How does a small protein grip a surface where acidic side chains lie among exposed aromatic rings? Carboxylates are costly to pull out of water without a polar partner, while rings tend to favor burial. This site, on a bacterial RuvB C-terminal winged helix domain-containing protein, presents both.

The target sequence: MGIDRGGLDRLDQRILRSLTESFAGKAVGLNTLAAAVGEDPFNLEEQYEPFLLNNGFIQKTPRGRMATQRAFRHLGVPHPSLQEDAS

The starting minibinder, 63 residues long: MLSAEEAAARRRARLLVGFILHFRRRARAPGQDDSVTLRYIKSLEDKYPEVRYYLAPLRRRLQ

Predicted starting complex, target first:
């Protein structure tokens, strides 16, 4: 109990909610994200990020981690900048 | 007898085994092999070469 239909546990969901809502899809550094979700940066980077990356919920850029469109859709969070025609 | 370096490597490996099993529970779909989990293990072994000896039994079991 505690793993949703996308394979996400409670902390996974908190990470994605932080990146989608609090940071509005912007790229976030490891230590900033860890502080925001109340997690040890080592656990975040080594335990949680690999799954989220592999399943396309986050991406890593030179500026940090950011939620993907899949993360917004999974949580039902409107993307503040995704008003573009996706055709 | 374990050296200090070997004891530290063993402690890290125990932590990483937990991460691997947690990853596997989230990653594995019914009927799917463990290829994604094996890639994750390899990335950990590359990043922390000192744990390679301790992770090898788990990696072999999943192969």
């Amino acid at each position: 109990m505690g793993i949703d239909r996308g394979g996400l546990d409670r902390l996974d969901q908190r990470i994605l909610r932080s990146l989608t809502e609090s940071f509005a899809g912007k790229a976030v550094g490891l230590n900033t994200l860890a502080a925001a979700v109340g997690e040890d940066p080592f656990n975040l980077e080594e335990q949680y990020e690999p799954f989220l990356l592999n399943n396309g919920f986050i991406q890593k850029t030179p500026r940090g981690r950011m939620a993907t469109q899949r993360a917004f859709r999974h949580l039902g969070v409107p993307h503040p900048s995704l008003q573009e025609d996706a055709s | 007898m374990l050296s200090a370096e070997e004891a530290a490597a063993r402690r890290r490996a125990r932590l990483l085994v937990g991460f691997i099993l947690h990853f596997r529970r989230r990653a594995r779909a019914p009927g799917q092999d463990d290829s994604v989990t094996l890639r994750y293990i390899k990335s950990l072994e590359d990043k922390y070469p000192e744990v390679r000896y301790y992770l090898a039994p788990l990696r072999r079991r999943l192969q």

Every structure here is a prediction, and every outcome is inferred from those structures, with nothing measured. Swaps are always in the binder, and each trial is built on and compared with the best design so far.

What comes of V36A, in the binder's second helix, where valine only grazes target N54?

Predicted affinity is higher, and the swap is carried forward. Alanine also just brushes N54, while binder R26 loses its hydrogen bond to the backbone of target Q47. These contacts do not explain the gain, though alanine's greater preference for helices may contribute.

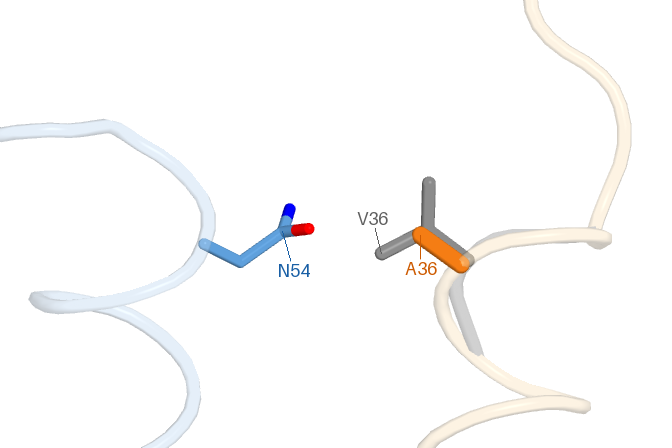
V36A beside target N54, with the old side chain gray, the new one orange and target residues blue, as in all the close-ups. Dashes in these pictures mark polar contacts in a single prediction; the text counts only contacts that most of the models share.

How does E5R/K47R fare, when E5 in the first helix has no lasting target contact and K47 in the second forms salt bridges with target E45 and E46?

The pair is computed to be unfavorable and is dropped. R5 finds no steady partner either. R47 keeps the bridge to E46 but loses the one to E45, along with lysine's packing against E46. That may outweigh the return of binder R26's backbone hydrogen bond, although neither swap is tested alone.

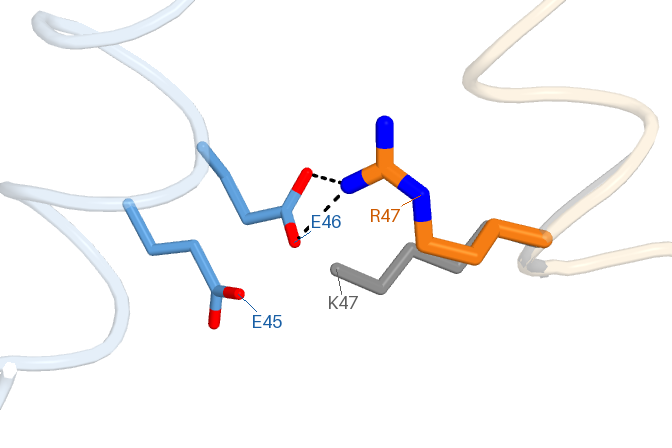
K47R with target E45 and E46.

What about F19E/H22D in the first helix? F19 nestles among target F42, N43, E46 and Q47, while H22 hydrogen-bonds to target D9 and Q47 and rests against target Y48.

Predicted affinity is far lower, and the binder can no longer be placed reliably on the target. Both swaps bring negative charge toward an acidic surface, so repulsion and lost packing are plausible causes.

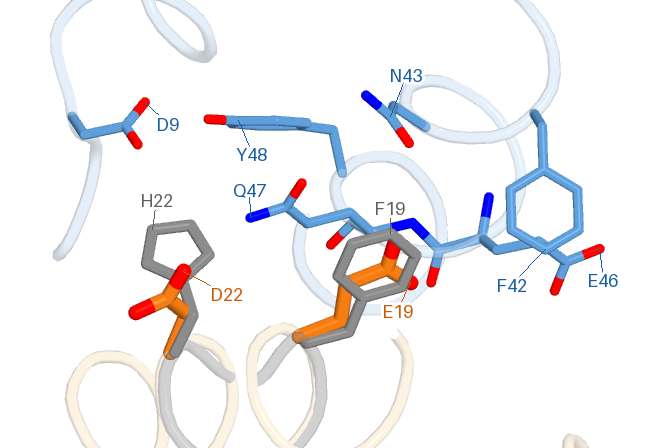
F19E/H22D laid onto the earlier pose, with target D9, F42, N43, E46, Q47 and Y48.

What does L15F/Y48F do? L15 in the first helix leans on target F42, and the binder's loop residue Y48 lies against target F42 and E46, hydrogen-bonding to the latter.

It is computed to be strongly unfavorable, with no trustworthy bound arrangement. Phenylalanine at 48 lacks the hydroxyl for that hydrogen bond, and a ring at 15 might crowd F42. Either or both could be responsible.

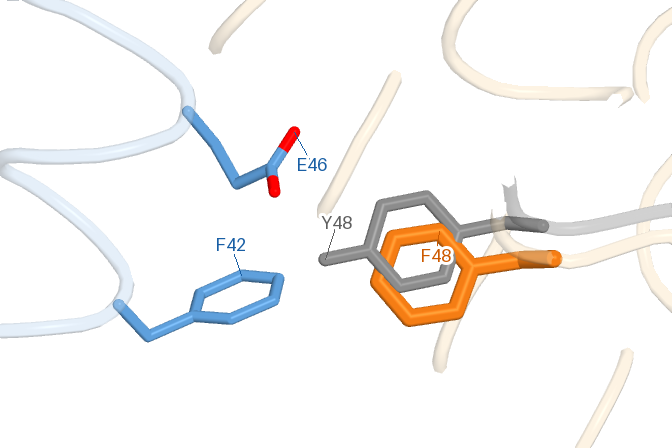
Binder swap Y48F with target F42 and E46.

And F19R alone, replacing the ring that sits among target F42, N43, E46 and Q47?

Predicted affinity is much lower, and the binder's position becomes uncertain. A positive charge might seem to suit the nearby glutamate, but this spot appears to need a flat, nonpolar surface that arginine cannot supply.

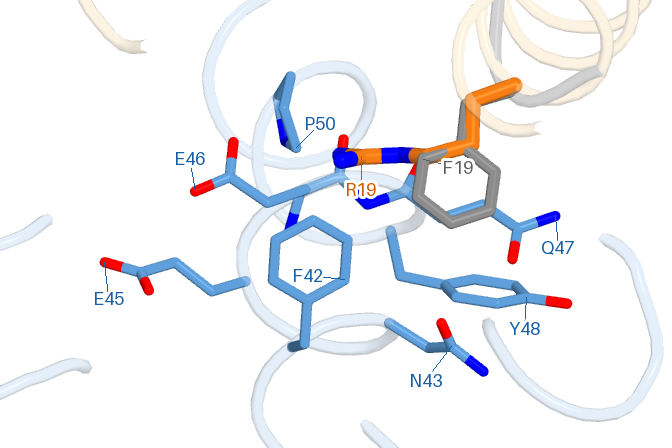
F19R laid onto the earlier pose, with target F42, N43, E46, Q47 and their neighbors.

Where does A27M/Y48R lead, given that A27 in the first helix skims target F51 and binder Y48 contacts target F42 and E46?

The pair is computed to be very unfavorable and yields no dependable complex. Arginine may be a poor substitute for the tyrosine ring against F42, or methionine may be too bulky beside F51. The trial cannot separate these explanations.

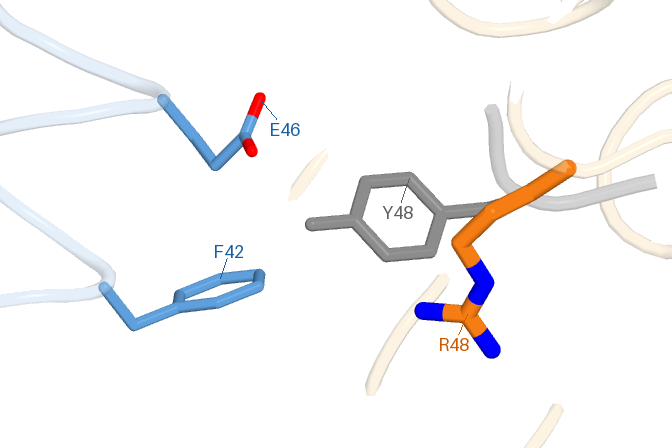
Binder swap Y48R laid onto the earlier pose, with target F42 and E46.

What follows from A36P/Y40R in the second helix? A36 lightly touches target N54, while Y40 covers target P50 and hydrogen-bonds to the backbone of target E46.

Predicted affinity is far lower, with no clear docking position. Proline lacks the backbone NH that a helix uses for hydrogen bonding and may distort this one, while arginine removes the ring that meets P50. Both could contribute.

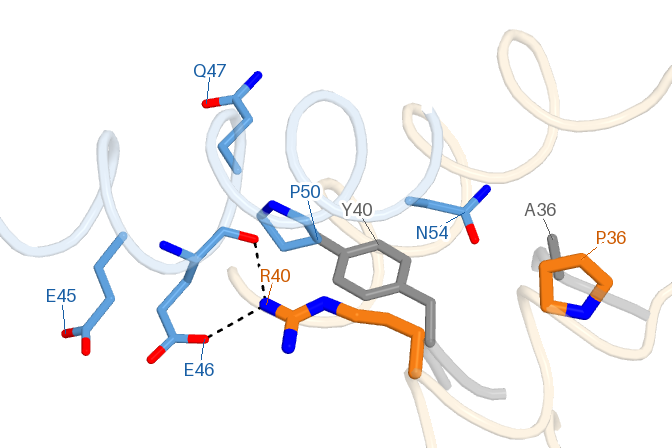
A36P/Y40R with target E45, E46, Q47, P50 and N54.

How about Y40G by itself, at the same tyrosine that meets target P50 and the E46 backbone?

This is computed to be strongly unfavorable, and the model again cannot settle on a complex. Glycine offers neither ring nor hydroxyl, which suggests that the tyrosine's contacts matter, though glycine may also loosen the helix.

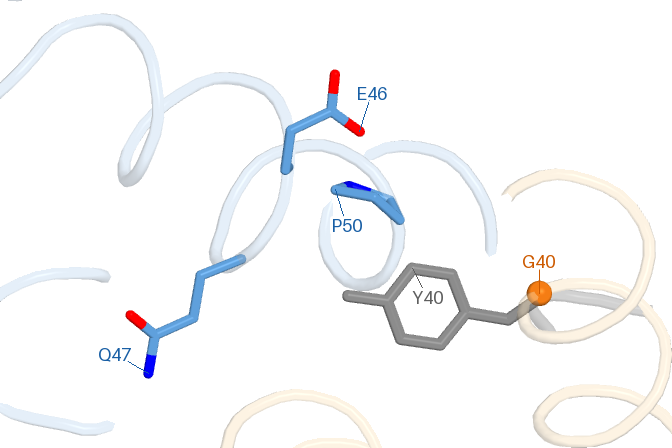
Y40G laid onto the earlier pose, with target E46, Q47 and P50.

What happens with L15K, at the first-helix leucine that rests on target F42?

Predicted affinity is higher, and L15K joins V36A in the best design so far. Lysine still lies against F42 and adds a hydrogen bond to target N43, while binder R26 regains its bond to the target Q47 backbone. Lysine's hydrocarbon stem probably does the leucine's job, leaving its charged tip to suit the polar, acidic surroundings.

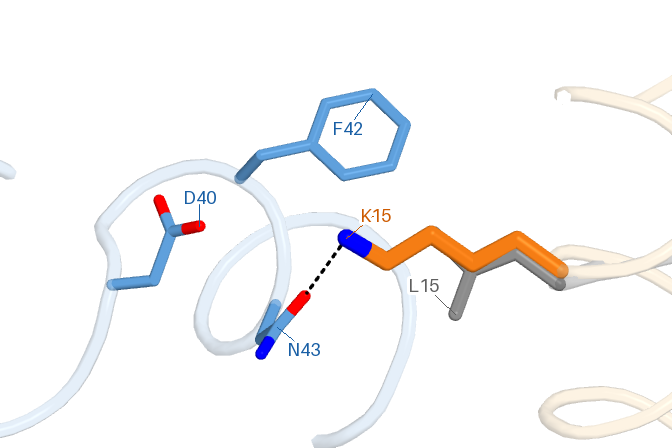
L15K with target D40, F42 and N43.

How does F19L/Y48K turn out, when both of the original binder rings contact target F42 and E46, and F19 also meets target N43 and Q47?

It is computed to be highly unfavorable, leaving no reliable pose to inspect. Leucine is nonpolar but lacks phenylalanine's broad face, and lysine has no ring to set against F42. Reduced aromatic packing is a likely cause, but neither swap can be singled out.

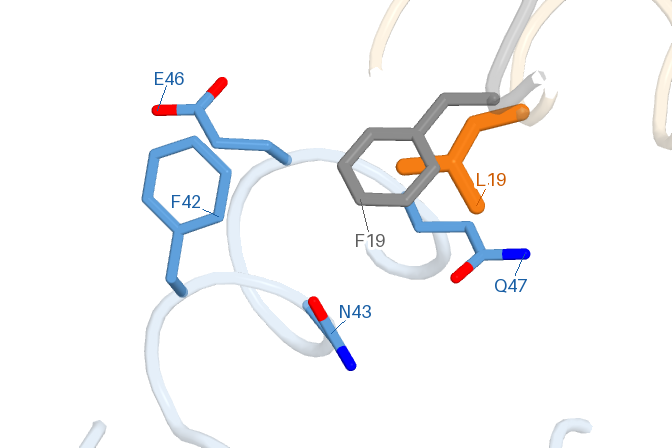
F19L laid onto the earlier pose, with target F42, N43, E46 and Q47.

What is the effect of R26Q/L44M? R26 in the first helix forms a salt bridge with target D12, bonds to the target Q47 backbone and lies against target G7 and F51. L44 in the second helix scarcely reaches target E46.

Predicted affinity is much lower, and the binding mode is unresolved. Neutral glutamine cannot form the salt bridge, which could explain the drop, although a contribution from methionine cannot be excluded.

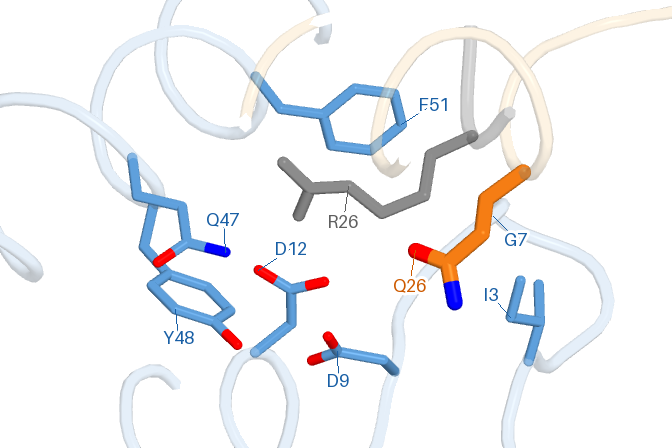
R26Q laid onto the earlier pose, with target residues including G7, D12, Q47 and F51.

And R26K alone, at the arginine that links target G7, D12, Q47 and F51?

This swap is also computed to be strongly unfavorable, with no credible placement of the binder. Positive charge by itself seems insufficient. Arginine's flat guanidinium group can donate hydrogen bonds in several directions, probably reaching D12 and the Q47 backbone together in a way that the shorter lysine cannot.

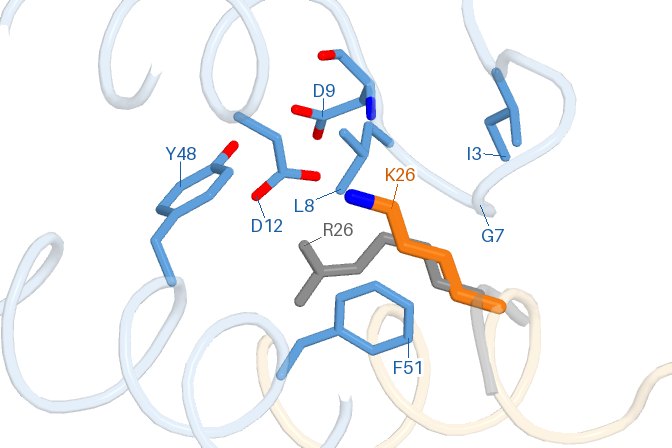
R26K laid onto the earlier pose, with target residues including G7, D9, D12 and F51.

What does P30I/A36V bring, when P30 in the first helix makes no persistent target contact and A36 just brushes target N54?

Predicted affinity is far higher, and both swaps are kept, returning position 36 to its original valine. I30 settles against target G6, while V36 still only grazes N54. Elsewhere, binder R25 now meets target I3 and binder Q32 hydrogen-bonds to target N55, though binder F23 loses a contact with N54. Replacing proline may let this stretch of binder fit against the target's N-terminal loop, but P30I is not tested alone, so the gain belongs to the pair.

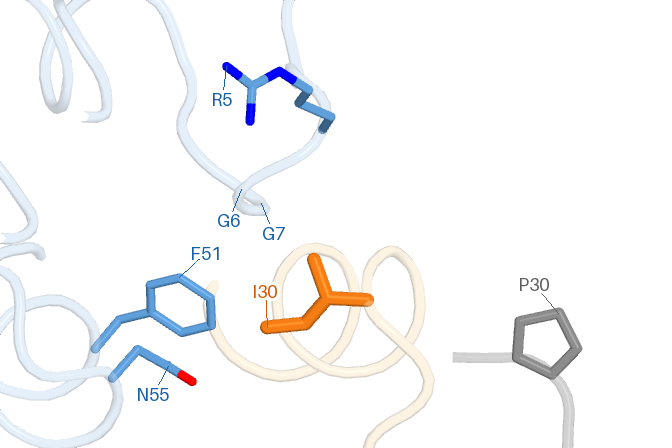
P30I, with the old binder laid onto the new pose, beside target R5, G6, G7, F51 and N55.

How does F23M/L44Q compare? F23 in the first helix presses against target P50 and F51, and L44 has only a glancing contact with target E46.

The pair is computed to be very unfavorable, and no convincing complex emerges. Flexible methionine may cover the nonpolar patch less well than a ring does, and polar glutamine at 44 might disturb the binder's own packing.

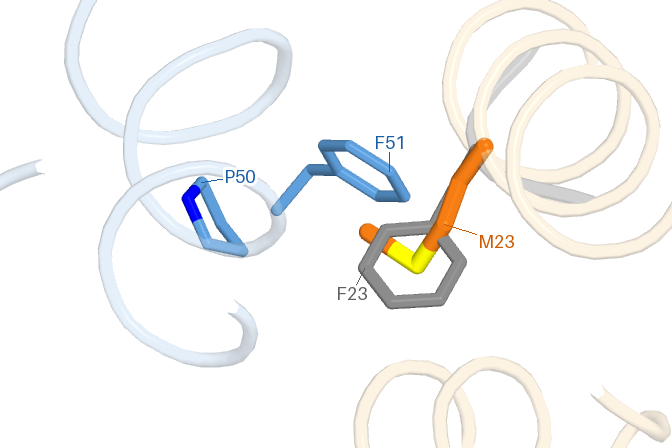
F23M laid onto the earlier pose, with target P50 and F51.

What about K15A/F19K, where K15 contacts target F42 and N43, and F19 touches those residues as well as target E46 and Q47?

Predicted affinity is far lower. A15 has no steady partner, while K19 forms a salt bridge with E46 and lies against Q47. Binder L16 and Y48 also lose their hold on F42, and binder K47 loses its bridge to target E45. The new ion pair apparently cannot repay the packing lost around F42, in line with the other variants at 19, though both swaps may share the blame.

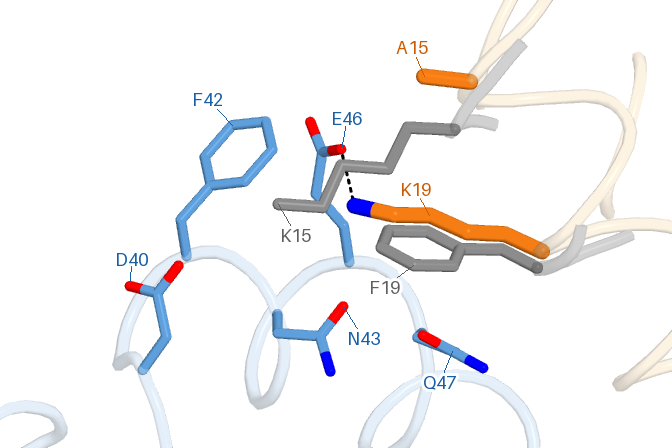
K15A/F19K with target D40, F42, N43, E46 and Q47.

What comes of R12M, at a first-helix arginine that only just reaches target F42?

Predicted affinity is about the same, so the swap is not kept. Methionine does sit against F42, but more contact may add little at a ring that other binder residues already cover.

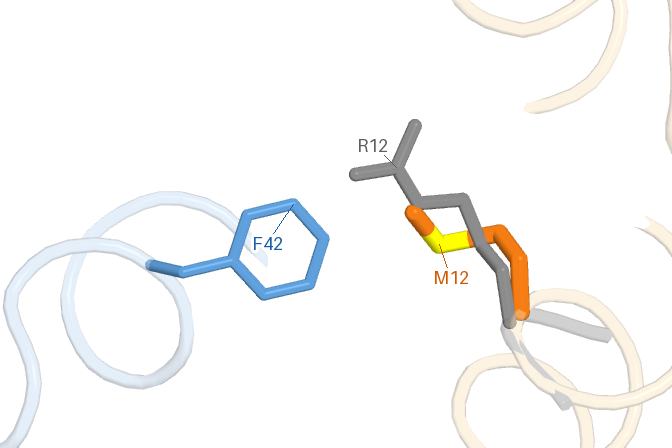
R12M with target F42.

How does R25H fare, at the first-helix arginine lying against target I3?

It is computed to be roughly neutral, and R25 stays. Histidine keeps the contact with I3, which suggests that either side chain offers enough surface there.

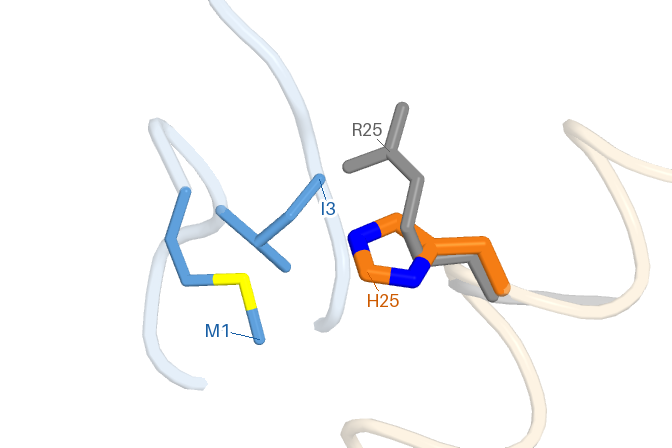
R25H with target M1 and I3.

Which design comes out best overall?

It is the one produced by the P30I/A36V trial. Its net difference from the start is L15K/P30I, its predicted affinity is far higher, and its interface is modelled with confidence.

Its sequence: MLSAEEAAARRRARKLVGFILHFRRRARAIGQDDSVTLRYIKSLEDKYPEVRYYLAPLRRRLQ

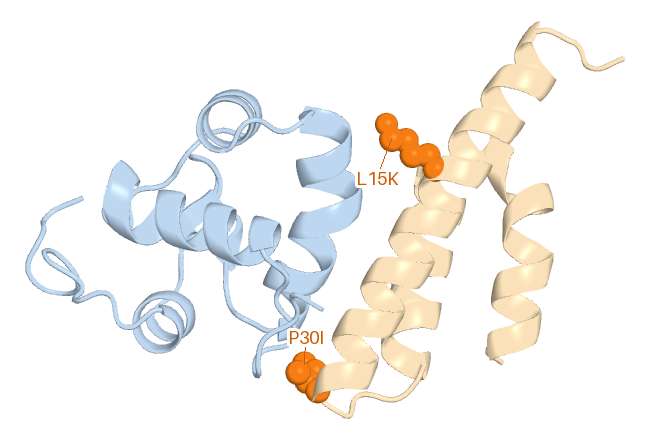
The final complex, with the target pale blue, the binder pale orange and the side chains that differ from the start as orange spheres.

So what does this target want from a binder?

The predictions favor aromatic rings at the center of the interface: binder F19 among target F42, N43, E46 and Q47, and binder Y40 over target P50, bonded to the E46 backbone. Binder F23, on target P50 and F51, and binder Y48, on target F42 and E46, also seem worth keeping, although they are only ever changed in pairs.

Around these rings, the predictions favor well-placed polar partners. Binder position 26 calls for arginine facing target D12, and position 15 for a lysine that lies along target F42 and reaches N43. On the weaker evidence of paired swaps, binder K47 suits target E45 and E46, and binder H22 suits target D9 and Q47. Binder I30, introduced together with V36, extends the modelled interface to the target's N-terminal loop, while positions 12 and 25 tolerate the swaps tried.

The predictions argue against putting a charge at binder position 19, stripping the side chain from 40, or treating lysine and arginine as interchangeable. Even on this acidic surface, added positive charge appears to help only where the packing beneath it is preserved.